Interviewer: What is the target?

Designer: An Alphaproteobacteria protein annotated as argininosuccinate lyase, possibly just one domain of it. The site combines strands with neighbouring loops, and the binder is a nanobody.

Interviewer: The target sequence is: MKKLLPAASAAALLAFQAPAFAEDLDFLLVNESSADLVEFNVSPASSDSWEENLLDGGYLAPGYEIGVLIADGATTCVYDIRGGFSDGSEAEDFGLDLCELGEYTFTD

The starting nanobody is: QVQLVESGGGLVQPGRSLRLSCAASGYTISGKTMAWYRQAPGKQRELVASINPGNIALYADSVKGRFTISRDNGKNTVYLQMNSLKPEDTAVYYCNVPAEGYWGQGTQVTVSS

Predicted complex (target, then binder):
């Protein structure tokens, strides 16, 4: 039997070269506090600063919910969240695993 | 002088798709949150979707999973892809820069059999 040169490794190399694909993260933001949510910021946990307010010019009333889609192209699951409320209060939550979290709820 | 010009509206049957565009001039959208609102006859204007500079978006419950907001900073344009359209999506759709209070003239979307 004659040994052929290994050309089969080219197929294996092509398989391992498939690019890692960042998945969009999708969750429900719920306001179960007693005040209107008037500011909402979401940033990767690695960021030193907040992204721009997503609710500027709008609000999420108590008892209401809104969908959030993160399509920033990142592969991280870990984000920071901030909410600003009409009564002047603020809530922050750092290091959230948004790959596991289907819903985030602001409470009093 | 800032202009936001919406386009892509029209009359479509339920279940069909439309893609709205909002071309900005006199204002650079890079680094800014952009939004789509809509107003149906006899109703208050409501937020449909917003998107921040990092491509994180909010969606009204009524459109989540069907509509997608996106931006192309190089074209200074914001889009709204509207899939699985329903009669209750019938409205004038407005592009908006929330931080500045700039509004487009609106584009009519009518979903009717």
């Amino acid at each position: 039997m004659k040994k052929l040169l290994p050309a089969a490794s080219a197929a294996a190399l092509l398989a391992f070269q498939a690019p890692a694909f960042a998945e969009d993260l999708d969750f429900l933001l719920v306001n179960e506090s007693s005040a209107d949510l008037v500011e909402f910021n979401v940033s990767p946990a690695s960021s030193d600063s907040w992204e721009e307010n997503l609710l500027d010019g709008g609000y999420l009333a108590p008892g209401y919910e809104i969908g959030v889609l993160i399509a920033d192209g990142a592969t991280t699951c870990v984000y920071d969240i901030r909410g600003g409320f009409s009564d002047g209060s603020e809530a922050e939550d750092f290091g959230l695993d948004l790959c596991e979290l289907g819903e985030y709820t602001f409470t009093d | 002088q800032v202009q936001l010009v919406e386009s892509g509206g029209g009359l479509v049957q339920p279940g069909r798709s439309l893609r709205l565009s909002c071309a900005a001039s006199g204002y650079t959208i890079s680094g800014k949150t952009m939004a789509w609102y809509r107003q149906a006859p006899g109703k208050q204007r409501e937020l449909v979707a917003s998107i921040n500079p990092g491509n994180i978006a909010l969606y009204a419950d009524s459109v989540k999973g069907r509509f997608t907001i996106s931006r192309d900073n190089g074209k200074n344009t914001v889009y709204l892809q509207m899939n699985s359209l329903k009669p209750e999506d019938t409205a004038v759709y407005y592009c908006n820069v929330p931080a500045e209070g700039y509004w487009g003239q609106g584009t009519q979307v009518t979903v009717s059999s």

How do they meet?

Designer: Numbering runs sequentially along each chain, without an antibody scheme. The nanobody's CDR2 lies along the target strand running through Gly67 and Leu69, while CDR1 and CDR3 reach the acidic loop from Glu51 to Asp56. All structures and binding changes here are computed, and none is confirmed by measurement.

Interviewer: What happens when the binder's CDR2 takes the mutation leucine 58 to tyrosine?

Designer: Predicted affinity falls sharply. In the template, meaning the best design so far, Leu58 nestles among the target's Phe40, Leu54, Leu55, Ile66 and Val68. The mutant has no reliable binding pose. A larger ring tipped with a hydroxyl probably fits this greasy patch poorly.

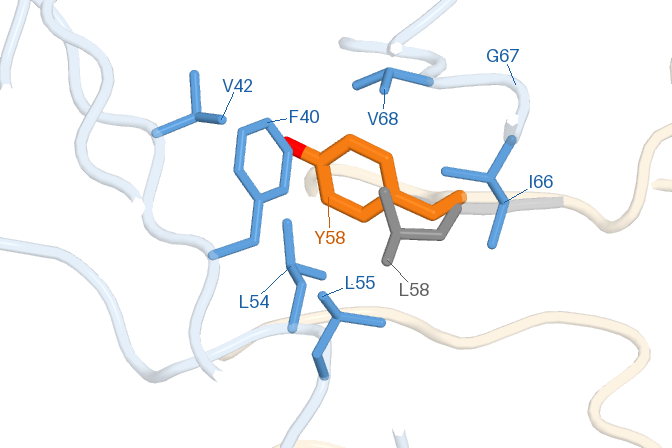
Leucine 58 to tyrosine near the target's Phe40, Leu54 and Val68, with the old side chain gray, the new one orange and target residues blue. Here and below, any dashes link polar atoms that lie close in one sampled model; the text follows the consensus of the predictions, so the two can differ.

Interviewer: And threonine 33 to arginine, in CDR1?

Designer: It brings a large fall in predicted affinity. The binder's Thr33 hydrogen-bonds to the target's Glu52 and the backbone of Asn53, whereas the mutant cannot be placed with any certainty. Arginine might seem suited to an acidic loop, but it is probably too long to replace those close-range bonds.

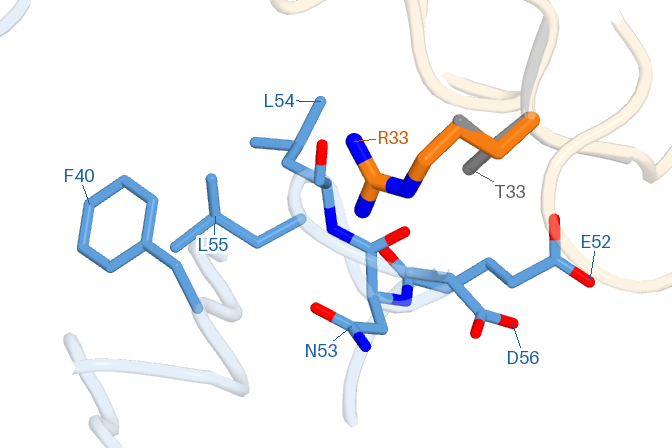
Threonine 33 to arginine beside the target's Glu52 and Asn53.

Interviewer: What about leucine 58 to serine?

Designer: Predicted affinity falls steeply, and no dependable pose emerges. Small, polar serine would leave the target's hydrophobic patch uncovered. Taken with tyrosine, this suggests that the position needs both the right size and a nonpolar surface.

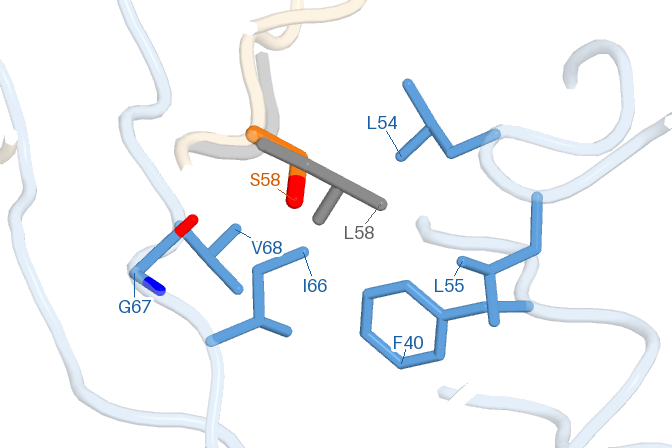
Leucine 58 to serine near the target's Phe40, Leu55 and Ile66.

Interviewer: Next door, alanine 57 to serine?

Designer: Predicted affinity rises, and this mutant becomes the template. Either residue pairs its backbone with that of the target's Leu69, so the contacts don't explain the gain. Serine's somewhat greater preference for strands might contribute.

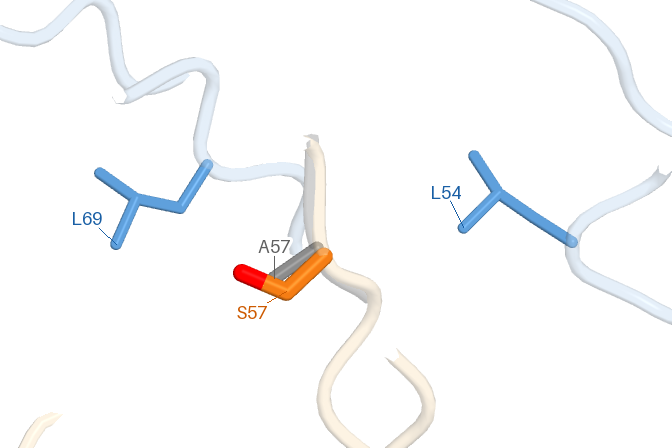
Alanine 57 to serine with the target's Leu54 and Leu69.

Interviewer: Suppose threonine 33 to arginine comes with alanine 99 to asparagine, in CDR3.

Designer: There is a steep fall in predicted affinity. The template's Thr33 bonds to the backbone of the target's Asn53, and its Ala99 only grazes Asp56. The mutant has no convincing pose. Arginine does similar damage alone, so we learn little about asparagine beyond its failure to compensate.

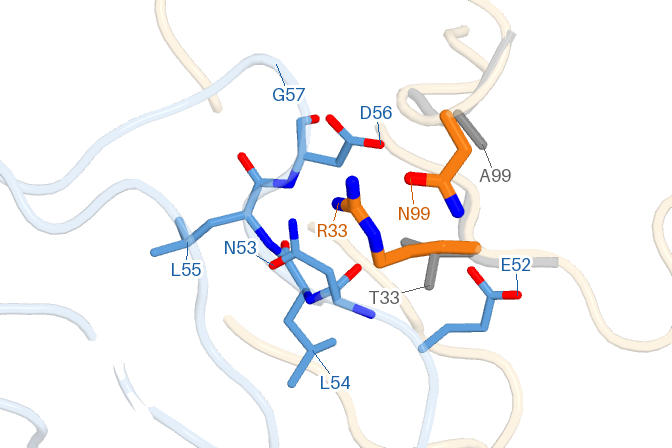
Threonine 33 to arginine and alanine 99 to asparagine along the target's loop from Glu52 to Gly57.

Interviewer: How does tyrosine 59 to isoleucine fare, in CDR2?

Designer: Predicted affinity rises, giving a new template. The backbone bond to the target's Gly67 survives, but tyrosine's packing against Leu69 goes. The binder's Pro53 and Ile56 also loosen from the target's Glu52 and Leu54, respectively. Those losses cannot explain a gain; perhaps beta-branched isoleucine steadies the pairing strand.

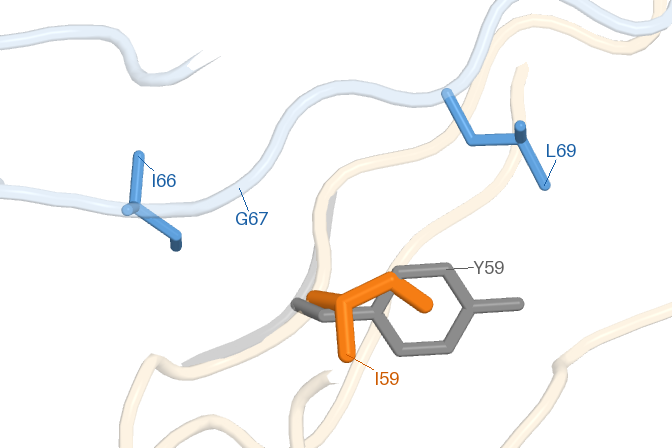
Tyrosine 59 to isoleucine beside the target's Ile66, Gly67 and Leu69.

Interviewer: Now take proline 53 to isoleucine with serine 57 to asparagine, both in CDR2.

Designer: Together they make predicted affinity fall a long way. The template's Pro53 just brushes the target's Glu51 and Glu52, while Ser57 pairs with Leu69. No trustworthy pose remains. The loop's shape or the strand pairing may be disturbed, but neither mutation can be singled out.

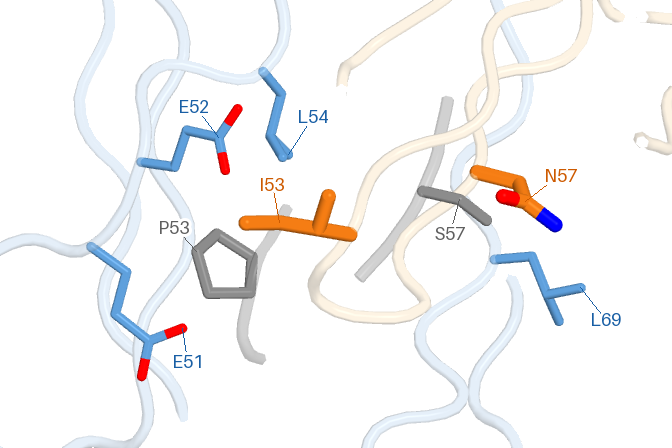
Proline 53 to isoleucine and serine 57 to asparagine with the target's Glu51, Glu52 and Leu69.

Interviewer: And proline 53 to asparagine alone?

Designer: Predicted affinity holds about level, so the template stays. The new residue makes a backbone hydrogen bond with the target's Glu52, and the binder's Ile56 regains the target's Leu54. However, the binder's Thr33 loses its bonds to Glu52, and its Asn55 loses a bond to the target's Ala71. The changes appear to cancel.

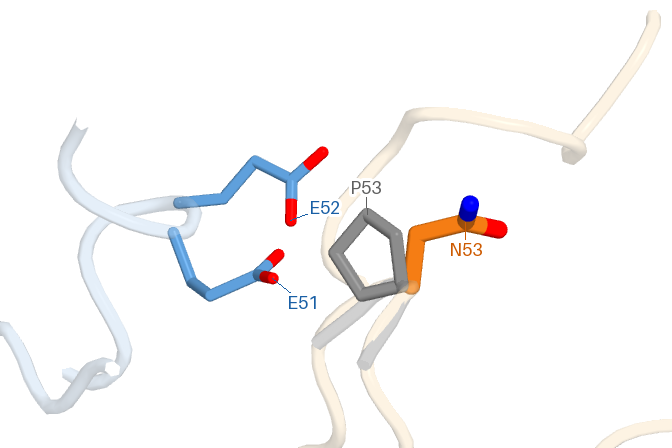
Proline 53 to asparagine beside the target's Glu51 and Glu52.

Interviewer: What does proline 53 to aspartate do?

Designer: It leaves predicted affinity essentially unchanged and is not kept. Aspartate hardly reaches the target's Glu51, which may be why its negative charge is tolerated. Nearby, the binder's Asn52 gains a bond to the backbone of the target's Glu52, and Ile56 again rests on the target's Leu54, without net benefit.

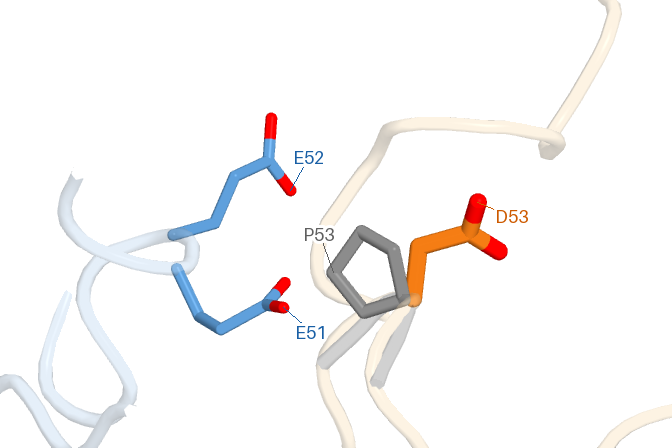
Proline 53 to aspartate near the target's Glu51 and Glu52.

Interviewer: In CDR1, lysine 32 to arginine?

Designer: Predicted affinity rises, and the template now carries Arg32. Both residues form a salt bridge with the target's Glu52. Arginine's flat, charged tip may engage the carboxylate better, though the contacts themselves show no difference.

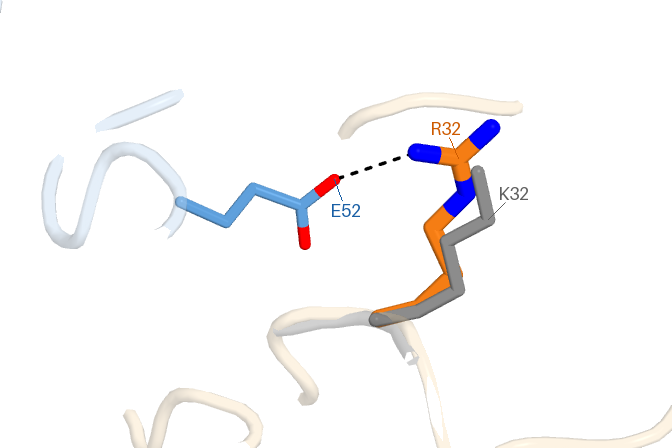
Lysine 32 to arginine with the target's Glu52.

Interviewer: Consider isoleucine 51 to leucine with asparagine 55 to isoleucine, in CDR2.

Designer: Predicted affinity falls heavily. The binder's Ile51 has only glancing contact with the target's Leu54, but Asn55 bonds to the backbone of Ala71 through both backbone and side chain. The mutant finds no settled pose. Isoleucine lacks that amide and could strain the turn, although the leucine may also be responsible.

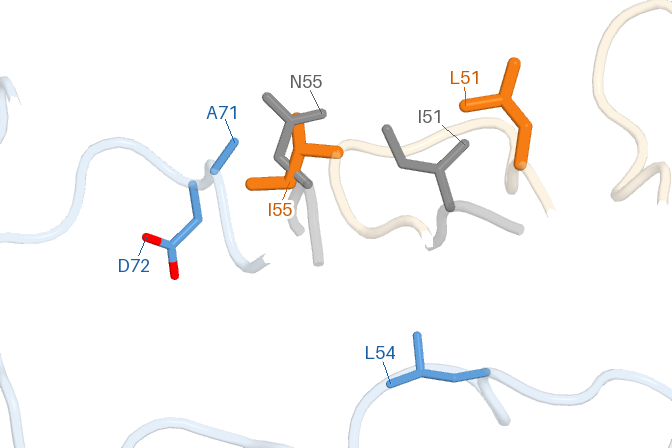
Isoleucine 51 to leucine and asparagine 55 to isoleucine near the target's Leu54, Ala71 and Asp72.

Interviewer: What comes of asparagine 52 to threonine, in the same loop?

Designer: A fall in predicted affinity, so asparagine stays. Threonine still packs against the target's Leu54 and adds a hydrogen bond to Glu51, but the binder's Thr33 loses its bond to the backbone of the target's Asn53. The new bond apparently does not repay that disturbance.

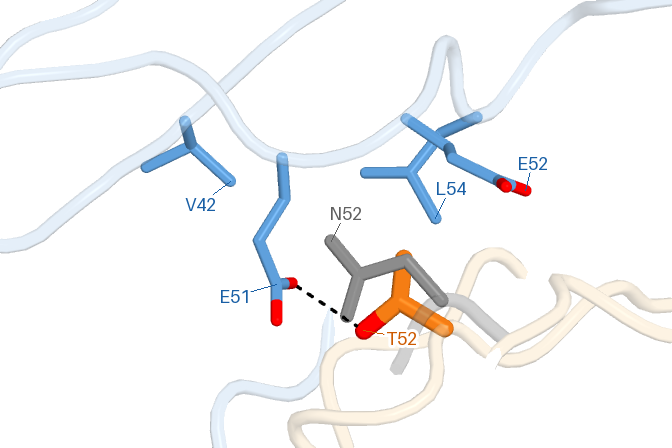
Asparagine 52 to threonine among the target's Glu51, Glu52 and Leu54.

Interviewer: And threonine 33 to arginine with proline 98 to valine, in CDR3?

Designer: Predicted affinity falls far below the template's. There, Thr33 holds the target's Glu52 and Asn53 while Pro98 leans on Asp56; the mutant lacks a credible pose. Arginine alone could account for that, leaving valine's effect unknown.

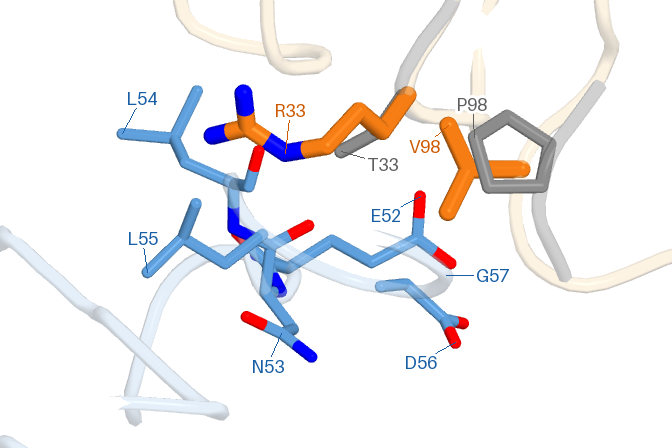
Threonine 33 to arginine and proline 98 to valine near the target's Glu52, Asn53 and Asp56.

Interviewer: Back in CDR2, glycine 54 to isoleucine with isoleucine 56 to valine?

Designer: Predicted affinity rises, and both enter the template. Where glycine scarcely meets the target's Glu51 and Asp72, isoleucine packs against both and against Pro44. Val56 retains the contacts with the target's Val42, Leu54 and Ile70, and the binder's Lys64 regains a salt bridge with the target's Asp26. Filling empty space plausibly helps, but the credit belongs to the pair.

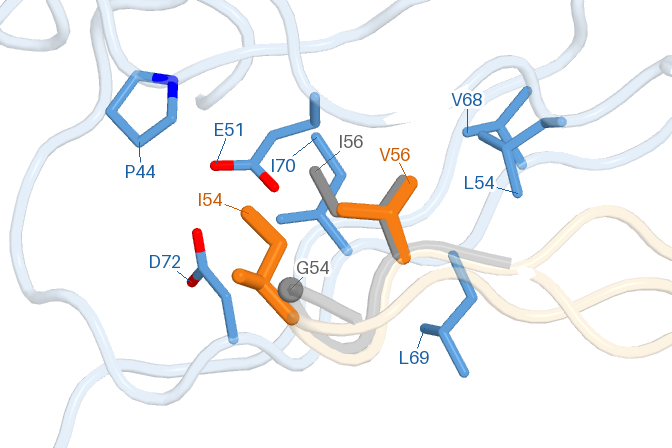
Glycine 54 to isoleucine and isoleucine 56 to valine with the target's Pro44, Glu51, Leu54, Ile70 and Asp72.

Interviewer: How about asparagine 52 to glutamine?

Designer: The fall in predicted affinity is large. Asparagine sits against the target's Leu54, while glutamine yields no reliable pose despite having the same amide. Since branched threonine also does worse, this position probably depends on asparagine's particular length and shape.

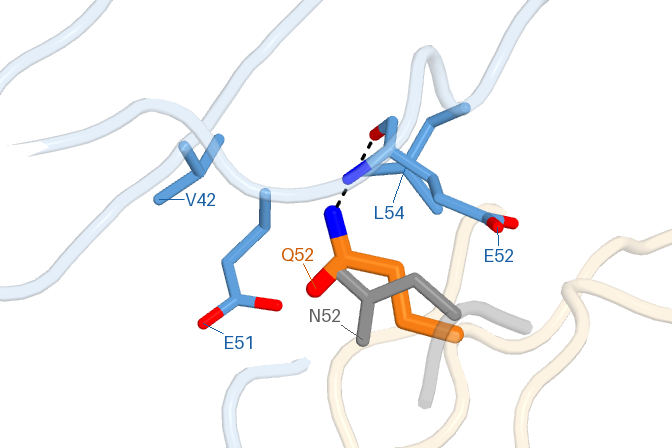
Asparagine 52 to glutamine near the target's Val42, Glu51 and Leu54.

Interviewer: And isoleucine 54 to arginine?

Designer: Predicted affinity falls markedly. The packing on the target's Pro44, Glu51 and Asp72 gives way to an uncertain pose. Despite the acidic neighbours, this spot seems to suit compact packing better than a long, charged chain.

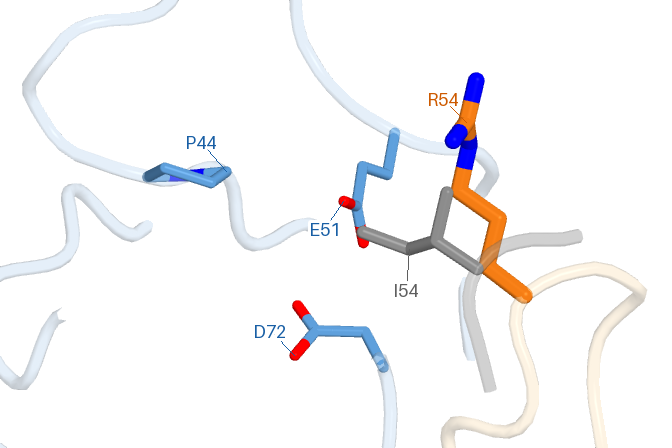
Isoleucine 54 to arginine with the target's Pro44, Glu51 and Asp72.

Interviewer: Which design is best overall?

Designer: The one combining Arg32, Ile54, Val56, Ser57 and Ile59. Its predicted affinity is far above the starting nanobody's, and its interface is modelled with confidence.

Its sequence is: QVQLVESGGGLVQPGRSLRLSCAASGYTISGRTMAWYRQAPGKQRELVASINPINVSLIADSVKGRFTISRDNGKNTVYLQMNSLKPEDTAVYYCNVPAEGYWGQGTQVTVSS

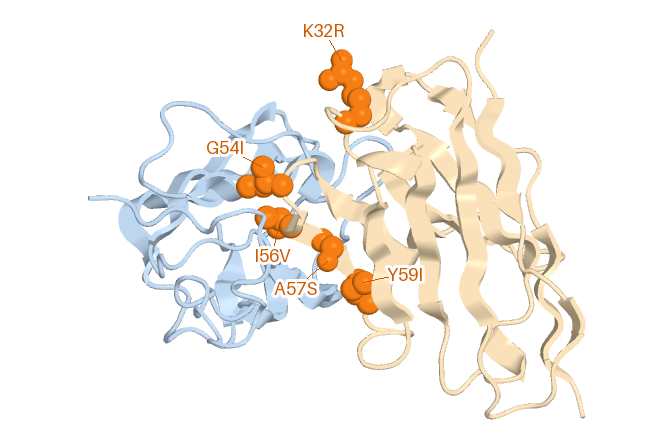
The whole final complex, with the target pale blue, the binder pale orange and side chains that differ from the start as orange spheres.

Interviewer: So what does this target want from a binder?

Designer: The predictions favor a CDR2 that pairs backbones with the target's Gly67, Leu69 and Ala71, using the binder's Ile59, Ser57 and Asn55. They favor aliphatic side chains alongside: Leu58 in the patch around the target's Phe40, and Ile54 and Val56, as a pair, against its Pro44 and Ile70.

At the acidic loop, they favor the binder's Arg32 for the salt bridge, Thr33 for close hydrogen bonds and Asn52 for fit, while position 53 tolerates proline, asparagine or aspartate. The binder's Tyr37 and Lys64 add polar contacts, and its Asp61 sits near the like-charged target Glu65, but these positions are untested.

The predictions argue against tyrosine or serine at binder position 58, threonine or glutamine at 52, and arginine at 33 or 54. Even beside acidic residues, positive charge appears to help only where the side chain fits.